# Side-chain requirements of a minibinder against the phosphohistidine phosphatase SixA

The site considered here, on the phosphohistidine phosphatase SixA from Peptoclostridium, poses a problem of mixed chemistry. Its helices expose many glutamates alongside aromatic and aliphatic side chains. A binder has to cover the nonpolar surface without stripping water from neighboring carboxylates and leaving them unpartnered. Substitutions in a 91-residue helical minibinder were examined against this site, each variant being made from the best design so far, termed the current lead, and compared with it. All structures and binding effects were model predictions, and experiments might show otherwise.

Target sequence: MKIILVRHAKAQERGSTEDDSKRNLVEKGYNQAEKAARQLKHIIEHCGNTYIWSSPLARAWQTALVLEEELSIRYVQQMDFIAEGTAQDLIRNIKAVGSTDCLIIVGHEPYLGEWVSEITGESVEFKKCQIAVLEFKEGSYLKGSFKLLERE

Starting binder sequence: QESELEEARERRKFYRKFMRLLAIAQEKSGKDKKSLKKAKKKLYKFFKKNYRLAKKYFGDDAEYFFDYVKRFLNSGDPADLDELLSLLRDQ

Predicted structure:
Amino acid sequence: MKIILVRHAKAQERGSTEDDSKRNLVEKGYNQAEKAARQLKHIIEHCGNTYIWSSPLARAWQTALVLEEELSIRYVQQMDFIAEGTAQDLIRNIKAVGSTDCLIIVGHEPYLGEWVSEITGESVEFKKCQIAVLEFKEGSYLKGSFKLLERE
Amino acid sequence: QESELEEARERRKFYRKFMRLLAIAQEKSGKDKKSLKKAKKKLYKFFKKNYRLAKKYFGDDAEYFFDYVKRFLNSGDPADLDELLSLLRDQ
Repeated sequence: MKIILVRHAKAQERGSTEDDSKRNLVEKGYNQAEKAARQLKHIIEHCGNTYIWSSPLARAWQTALVLEEELSIRYVQQMDFIAEGTAQDLIRNIKAVGSTDCLIIVGHEPYLGEWVSEITGESVEFKKCQIAVLEFKEGSYLKGSFKLLERE
Repeated sequence: QESELEEARERRKFYRKFMRLLAIAQEKSGKDKKSLKKAKKKLYKFFKKNYRLAKKYFGDDAEYFFDYVKRFLNSGDPADLDELLSLLRDQ
């Protein structure tokens, strides 16, 4: 299976809204998400089913919706653990994902970097809309291979 | 059924486009007049062209949404769009 981690695209500046969870993507953020979708097309080309899970925060959800449209994905949902959850929460939730399937997760720093560090030992800081691919052999969630992609 | 799935995809496509236009218009409300005017024009044009879909998906609430868009078009106040963006996220 492939677990594909994506940091949400550029949003309104912190402090620009009453409720930080409601900060929306800006135009540059929508453009970033479209570029990320083009990169993802090649990554998911040979997957069985492809799913999108998103943090419920507006900026992540809006990023996920761009990916849904550009990739023609049918299965998109919000998952609360993506906002602030642990690598153990991730491992627990991905057990239901099929061995030939791809899962795109739209989330946030620092949690995405912490997940990669816990799973692979690699130190990474995601840029907005940057993509990392984790590939797991069946039954081997704690020693997956890792690749961080340059943004387009 | 395929028709129900296609209808759900069309509805999500409408919501996504509307949400994008609202978010960009809200961003541009604090920018130069040219950027704001361009964002306002795109938002107005989308809602005018898609009023029938708005009635289909929002029912009687479509007039409520249009009134808030109209307020924003006159005021330029990004707060006038907050409620619409929140409602669309809940869909």

The starting binder was modelled as engaging the target mainly through its first helix. Binder R12, R16, R20 and K28 formed salt bridges with target E68, E69, E34 and E27, respectively, while binder R89 reached from the fourth helix to the target loop carrying K22 and N24. Every substitution below was made in the binder.

## The middle of the first helix

R20E was predicted to impair binding severely. The original arginine had rested against target Y30 and paired with target E34, whereas the variant could not be placed on the target with confidence. Its contacts were therefore unknown, but a carboxylate facing E34 would plausibly have turned attraction into repulsion.

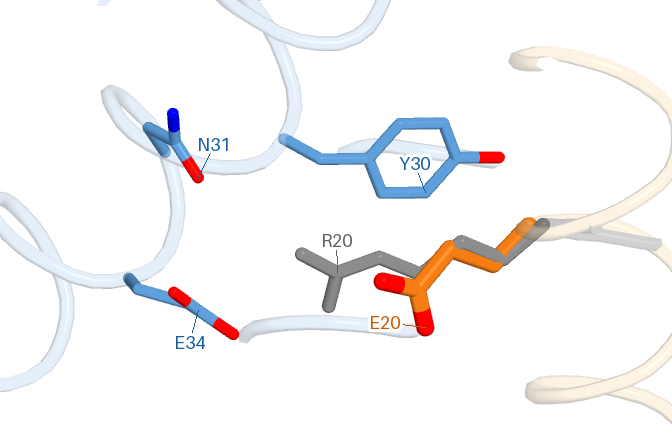
R20E near target Y30, N31 and E34, with the variant laid onto the earlier design's pose and, as in all close-ups, the old side chain gray, the new one orange and target residues blue. These views use one predicted model apiece and draw its polar contacts as dashes; the text counts only contacts that most of the models share.

For M19K, the computed consequence for complex formation was a large loss. Methionine had lain against target Q62 and L65, and no reliable arrangement of the complex emerged with lysine. The cost of desolvating a charge beside a leucine may have been responsible, even on so acidic a target. The starting design remained the current lead.

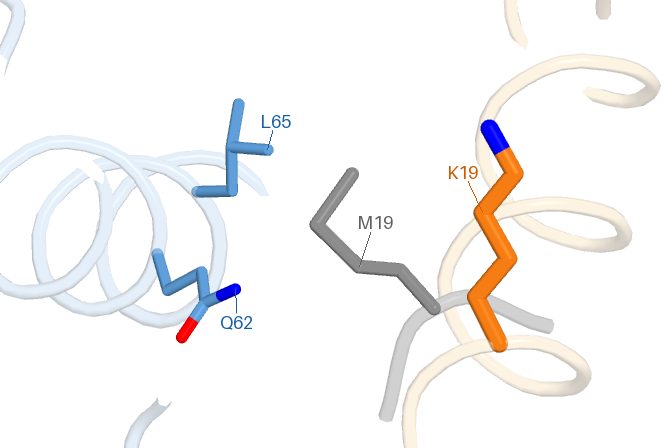
M19K with target Q62 and L65.

R16Y was predicted to be favorable for binding, and the variant became the current lead. Arginine had contacted target L65 and formed a salt bridge with E69. Tyrosine gave up the charge pair but still touched both residues, and it also reached target Y30 and V66. Broader coverage of this nonpolar patch by a ring apparently outweighed the missing salt bridge, as well as the contacts lost between binder M19 and target Q62 and between binder E27 and target V26.

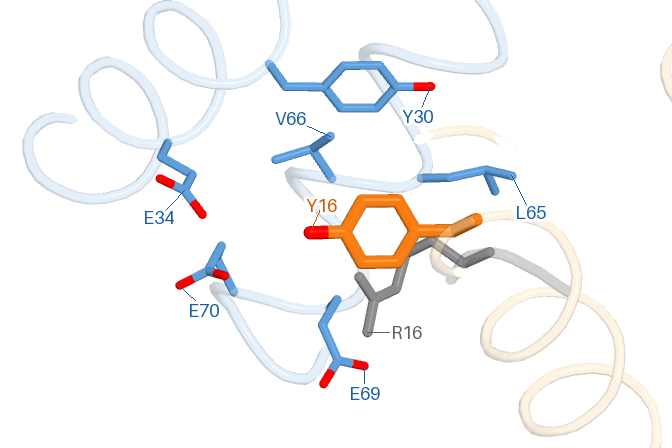
R16Y among target Y30, E34, L65, V66, E69 and E70.

L5A together with Y16F probably weakened binding, according to the model, and neither was kept. Binder L5 had only grazed target R74, and alanine made no persistent contact. Phenylalanine stayed against target Y30, L65 and V66 but exchanged E69 for Q62. Nearby, binder K13 and Y15 lost packing on target E69 and L65, while binder A23 and E27 gained it on target N24 and V26. The tyrosine hydroxyl may have suited the acidic rim of the patch, although its removal was not separated from L5A.

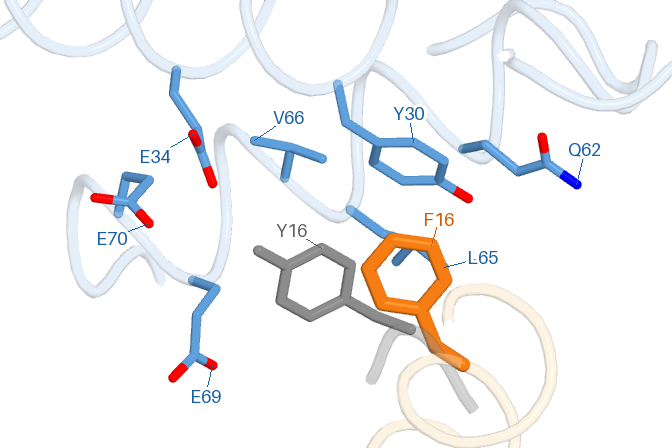
Y16F among target Y30, E34, Q62, L65, V66, E69 and E70.

## Polar contacts and outlying positions

The modelled result of E27D, near the end of the first helix, was a gain in binding, and the substitution was carried forward. The binder's glutamate had hydrogen-bonded to the backbone of target E27 while lying near that residue's negative charge. Aspartate packed against the same residue without the hydrogen bond, and the like charges remained close. These contacts did not readily explain the improvement.

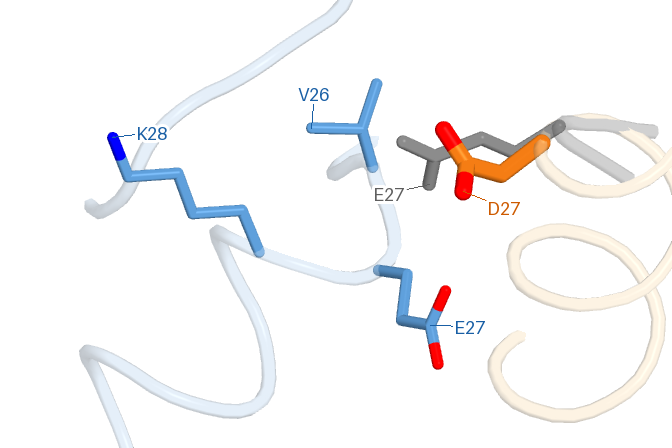
Binder E27D beside target V26, E27 and K28.

K48R, in the second helix, was computed to be about neutral for binding and was not retained. Neither lysine nor arginine made a lasting contact with the target, so little effect would be expected from an exchange that also preserved the charge.

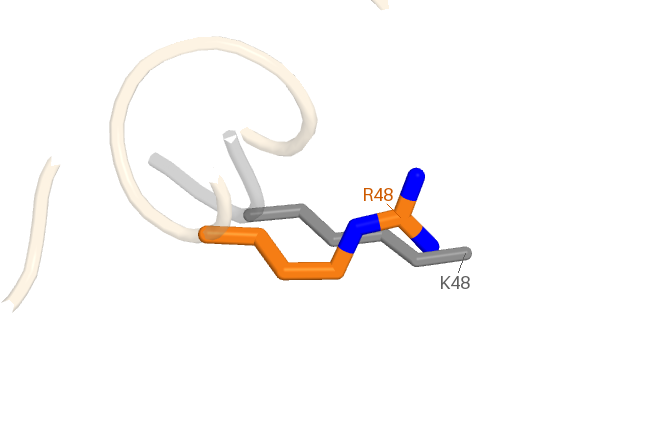
K48R, with no target residue near enough to be drawn.

E2D combined with R20Q made little difference to predicted binding, leaving the current lead unchanged. Binder position 2 went from having no steady contact to brushing target R74, and binder R12 gained contact with target V76. Glutamine at position 20 still lay against target Y30 and replaced the salt bridge to E34 with a hydrogen bond. This suggested that a neutral hydrogen-bond donor could stand in for arginine, unless E2D had masked a loss.

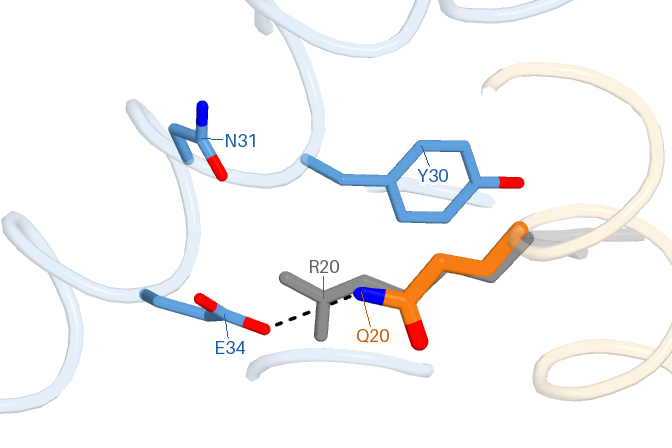
R20Q with target Y30, N31 and E34.

For I24V with D27S, the predicted effect on complex formation was a gain, and both entered the current lead. Valine touched target E27 as isoleucine had. Serine removed the binder's negative charge beside that glutamate and formed a hydrogen bond to it. Further along the helix, binder Y16 acquired hydrogen bonds to target E34 and E70, and binder R12 reached target V76. Relief of repulsion was a reasonable explanation, but neither substitution was tested alone.

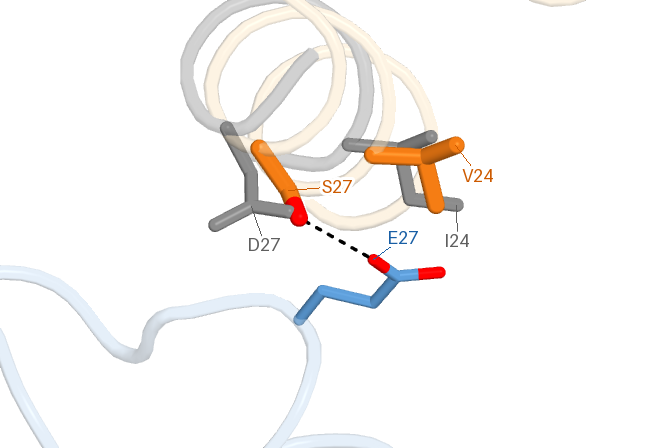
D27S and I24V beside target E27.

R9G with V24I was unfavorable for modelled binding and was discarded. The restored isoleucine contacted target E27 just as valine had, while glycine abolished the glancing contacts of binder R9 with target E68, S72 and I73. The binder also lost the salt bridge from K13 to target E69, the hydrogen bond from Y16 to target E34 and the packing of R12 on target V76. Glycine may have loosened the first helix, although the larger side chain at position 24 could also have contributed.

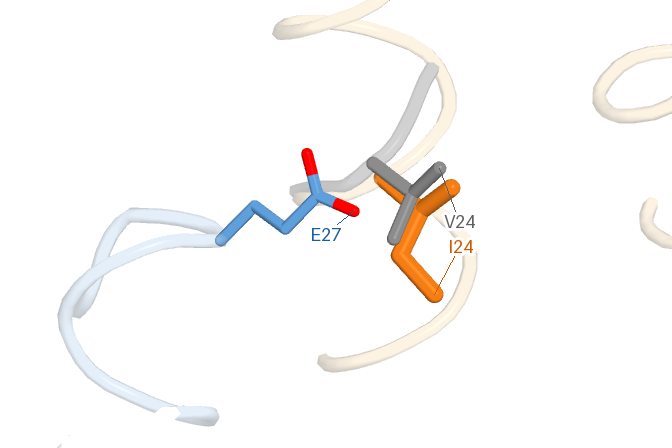
V24I beside target E27.

## The positions facing target E68 and E34

R12D was predicted to weaken binding greatly. Arginine had stretched across target W61, L65 and V76 and formed a salt bridge with E68. The shorter aspartate touched L65 and E68, bringing like charges together. Binder K13 lost its salt bridge with target E69, and binder Y15 and Y16 lost hydrogen bonds to target Q62 and E70. Charge reversal and reduced reach probably both mattered, and arginine was retained.

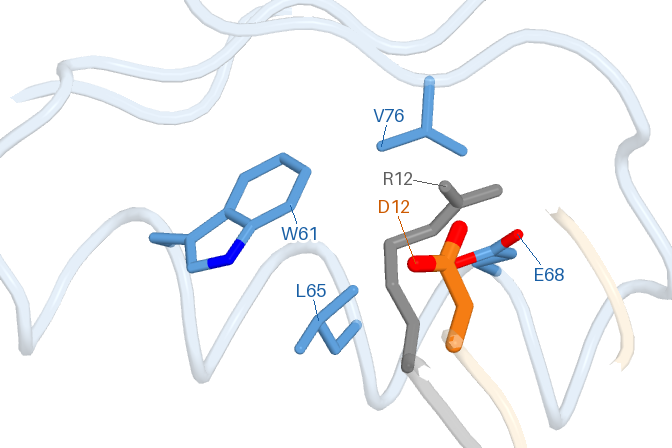
R12D with target W61, L65, E68 and V76.

The computed outcome of R12Y with K28Y was a large loss of binding, and the pair was rejected. The substitutions removed the basic groups that had paired with target E68 and E27, toward opposite ends of the interface. No dependable model of the complex was obtained, so the tyrosines' contacts were unknown and the damage could not be apportioned. The benefit of exchanging a basic residue for tyrosine at position 16 evidently did not extend to this pair.

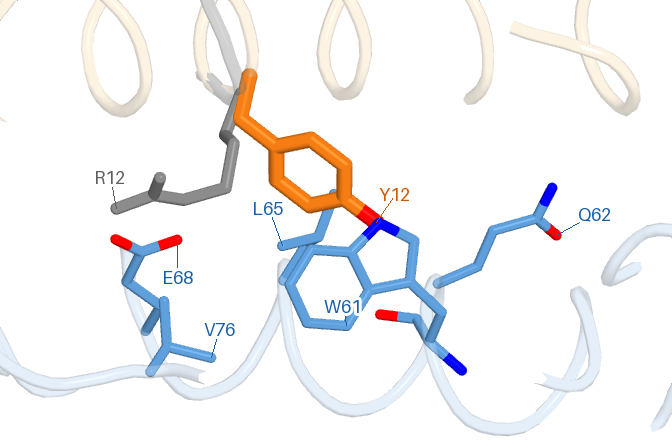
R12Y laid onto the earlier design's pose, with target W61, Q62, L65, E68 and V76.

R20L was strongly unfavorable for predicted binding and was not adopted. Leucine preserved the contact with target Y30 but could supply neither arginine's hydrogen bond to N31 nor its salt bridge to E34. Binder Y16 also lost its hydrogen bonds to target E34 and E70. Together with the apparent tolerance of glutamine, this implied that position 20 needed to offer E34 a hydrogen-bond donor as well as cover Y30.

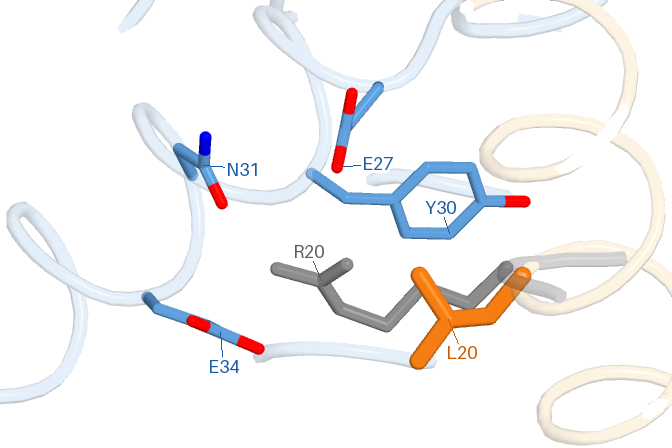
R20L with target E27, Y30, N31 and E34.

R12K combined with R20E was expected from the model to impair binding severely, and the current lead stood. The arginines had paired with target E68 and E34, and without them the binder had no well-defined placement. Because R20E alone had been similarly damaging in the starting design, the result did not establish whether lysine could serve at position 12.

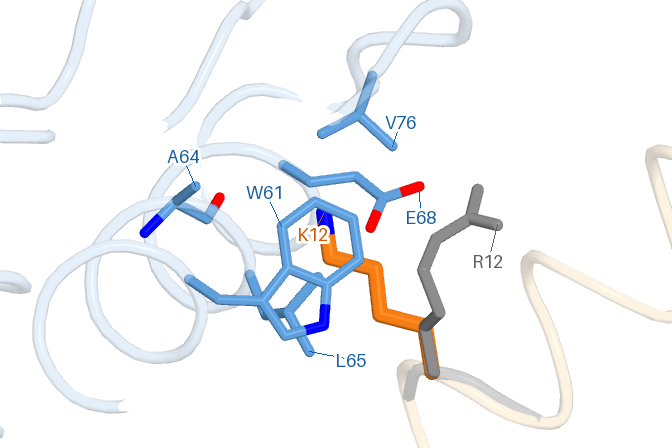
R12K laid onto the earlier design's pose, with target W61, A64, L65, E68 and V76.

## The flank near target Q62

For K13Y with M19D, the predicted consequence was a loss of binding, and neither was carried forward. Tyrosine remained against target E69 but lacked lysine's salt bridge. Binder M19, which in the current lead touched target N24, gave way to an aspartate that hydrogen-bonded to target N24, Y30 and Q62. Binder Y16 gained packing on target L65 but lost its hydrogen bond to E70, and binder D90 lost a salt bridge with target K22. The new hydrogen bonds may not have repaid these losses and the desolvation of a carboxylate, though the share of each substitution was unresolved.

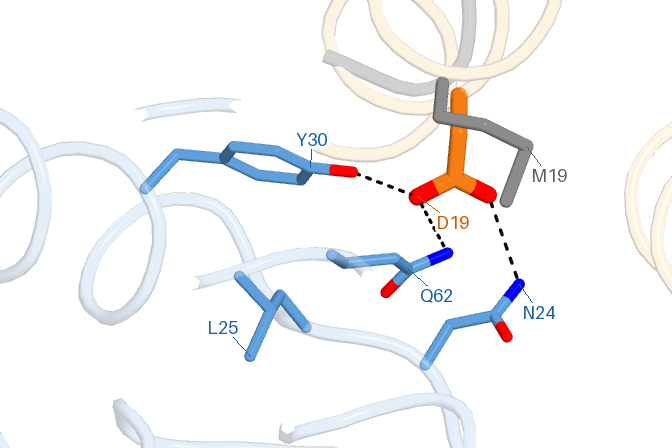
M19D with target N24, L25, Y30 and Q62.

Y15E with F72I was computed to be favorable for binding, and both were kept. Glutamate maintained the contact with target L65 but not tyrosine's hydrogen bond to Q62. Binder position 72, in the third helix, had no stable target contact before or after. Binder R89 gained packing on target T17 and a backbone hydrogen bond with K22, whereas binder M19 left target N24, and binder K28 and D90 lost their salt bridges to target E27 and K22. The binder may have settled differently against the loop, but the contacts gave no clear explanation, and neither substitution could be credited alone.

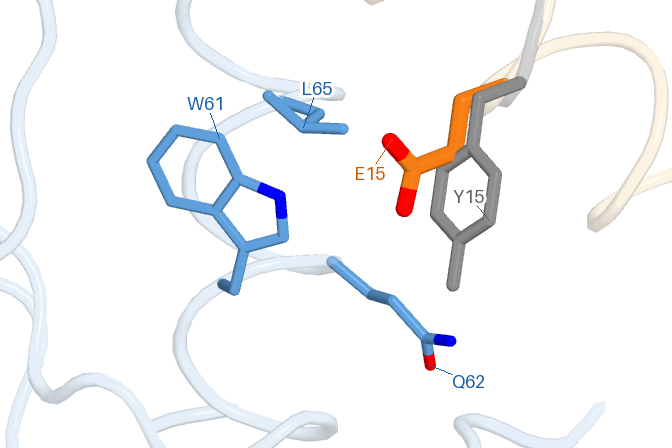
Y15E with target W61, Q62 and L65.

## The interface as a whole

This last variant was the best overall, with a confidently modelled interface and far better predicted binding than the starting design. It differed from the start by Y15E, R16Y, I24V, E27S (by way of aspartate) and F72I.

Final binder sequence: QESELEEARERRKFEYKFMRLLAVAQSKSGKDKKSLKKAKKKLYKFFKKNYRLAKKYFGDDAEYFFDYVKRILNSGDPADLDELLSLLRDQ

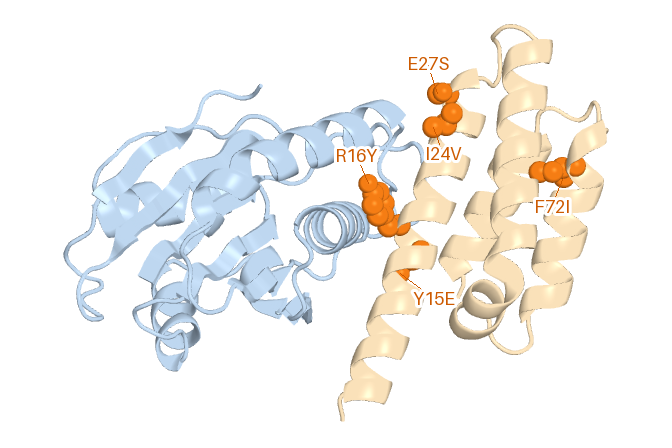
The final complex, with the target pale blue, the binder pale orange and the side chains that differ from the start shown as orange spheres.

The predictions favored a first helix whose central side chains combined nonpolar packing with a polar group for a target glutamate. Binder positions 12, 16 and 20 carried this interface. Position 12 was best served by arginine, which lay across target W61, L65 and V76 and paired with E68. Position 16 favored tyrosine, with its ring on target Y30 and V66 and hydrogen bonds to E34 and E70. Position 20 called for a donor that covered target Y30 and reached E34, either arginine or apparently glutamine. With less certainty, the predictions also favored binder K13 opposite target E69, and the small, uncharged V24 and S27 against target E27, while binder R89 contacted the target loop at T17 and K22.

The predictions argued against acidic residues at binder positions 12 and 20, leucine at 20 and lysine at 19. Paired substitutions also cast doubt on glycine at 9, phenylalanine at 16, aspartate at 19 and tyrosine at 12, 13 or 28. Adding positive charge was not in itself rewarded on this acidic site, where the favored side chains matched both the local nonpolar surface and the carboxylates beside it.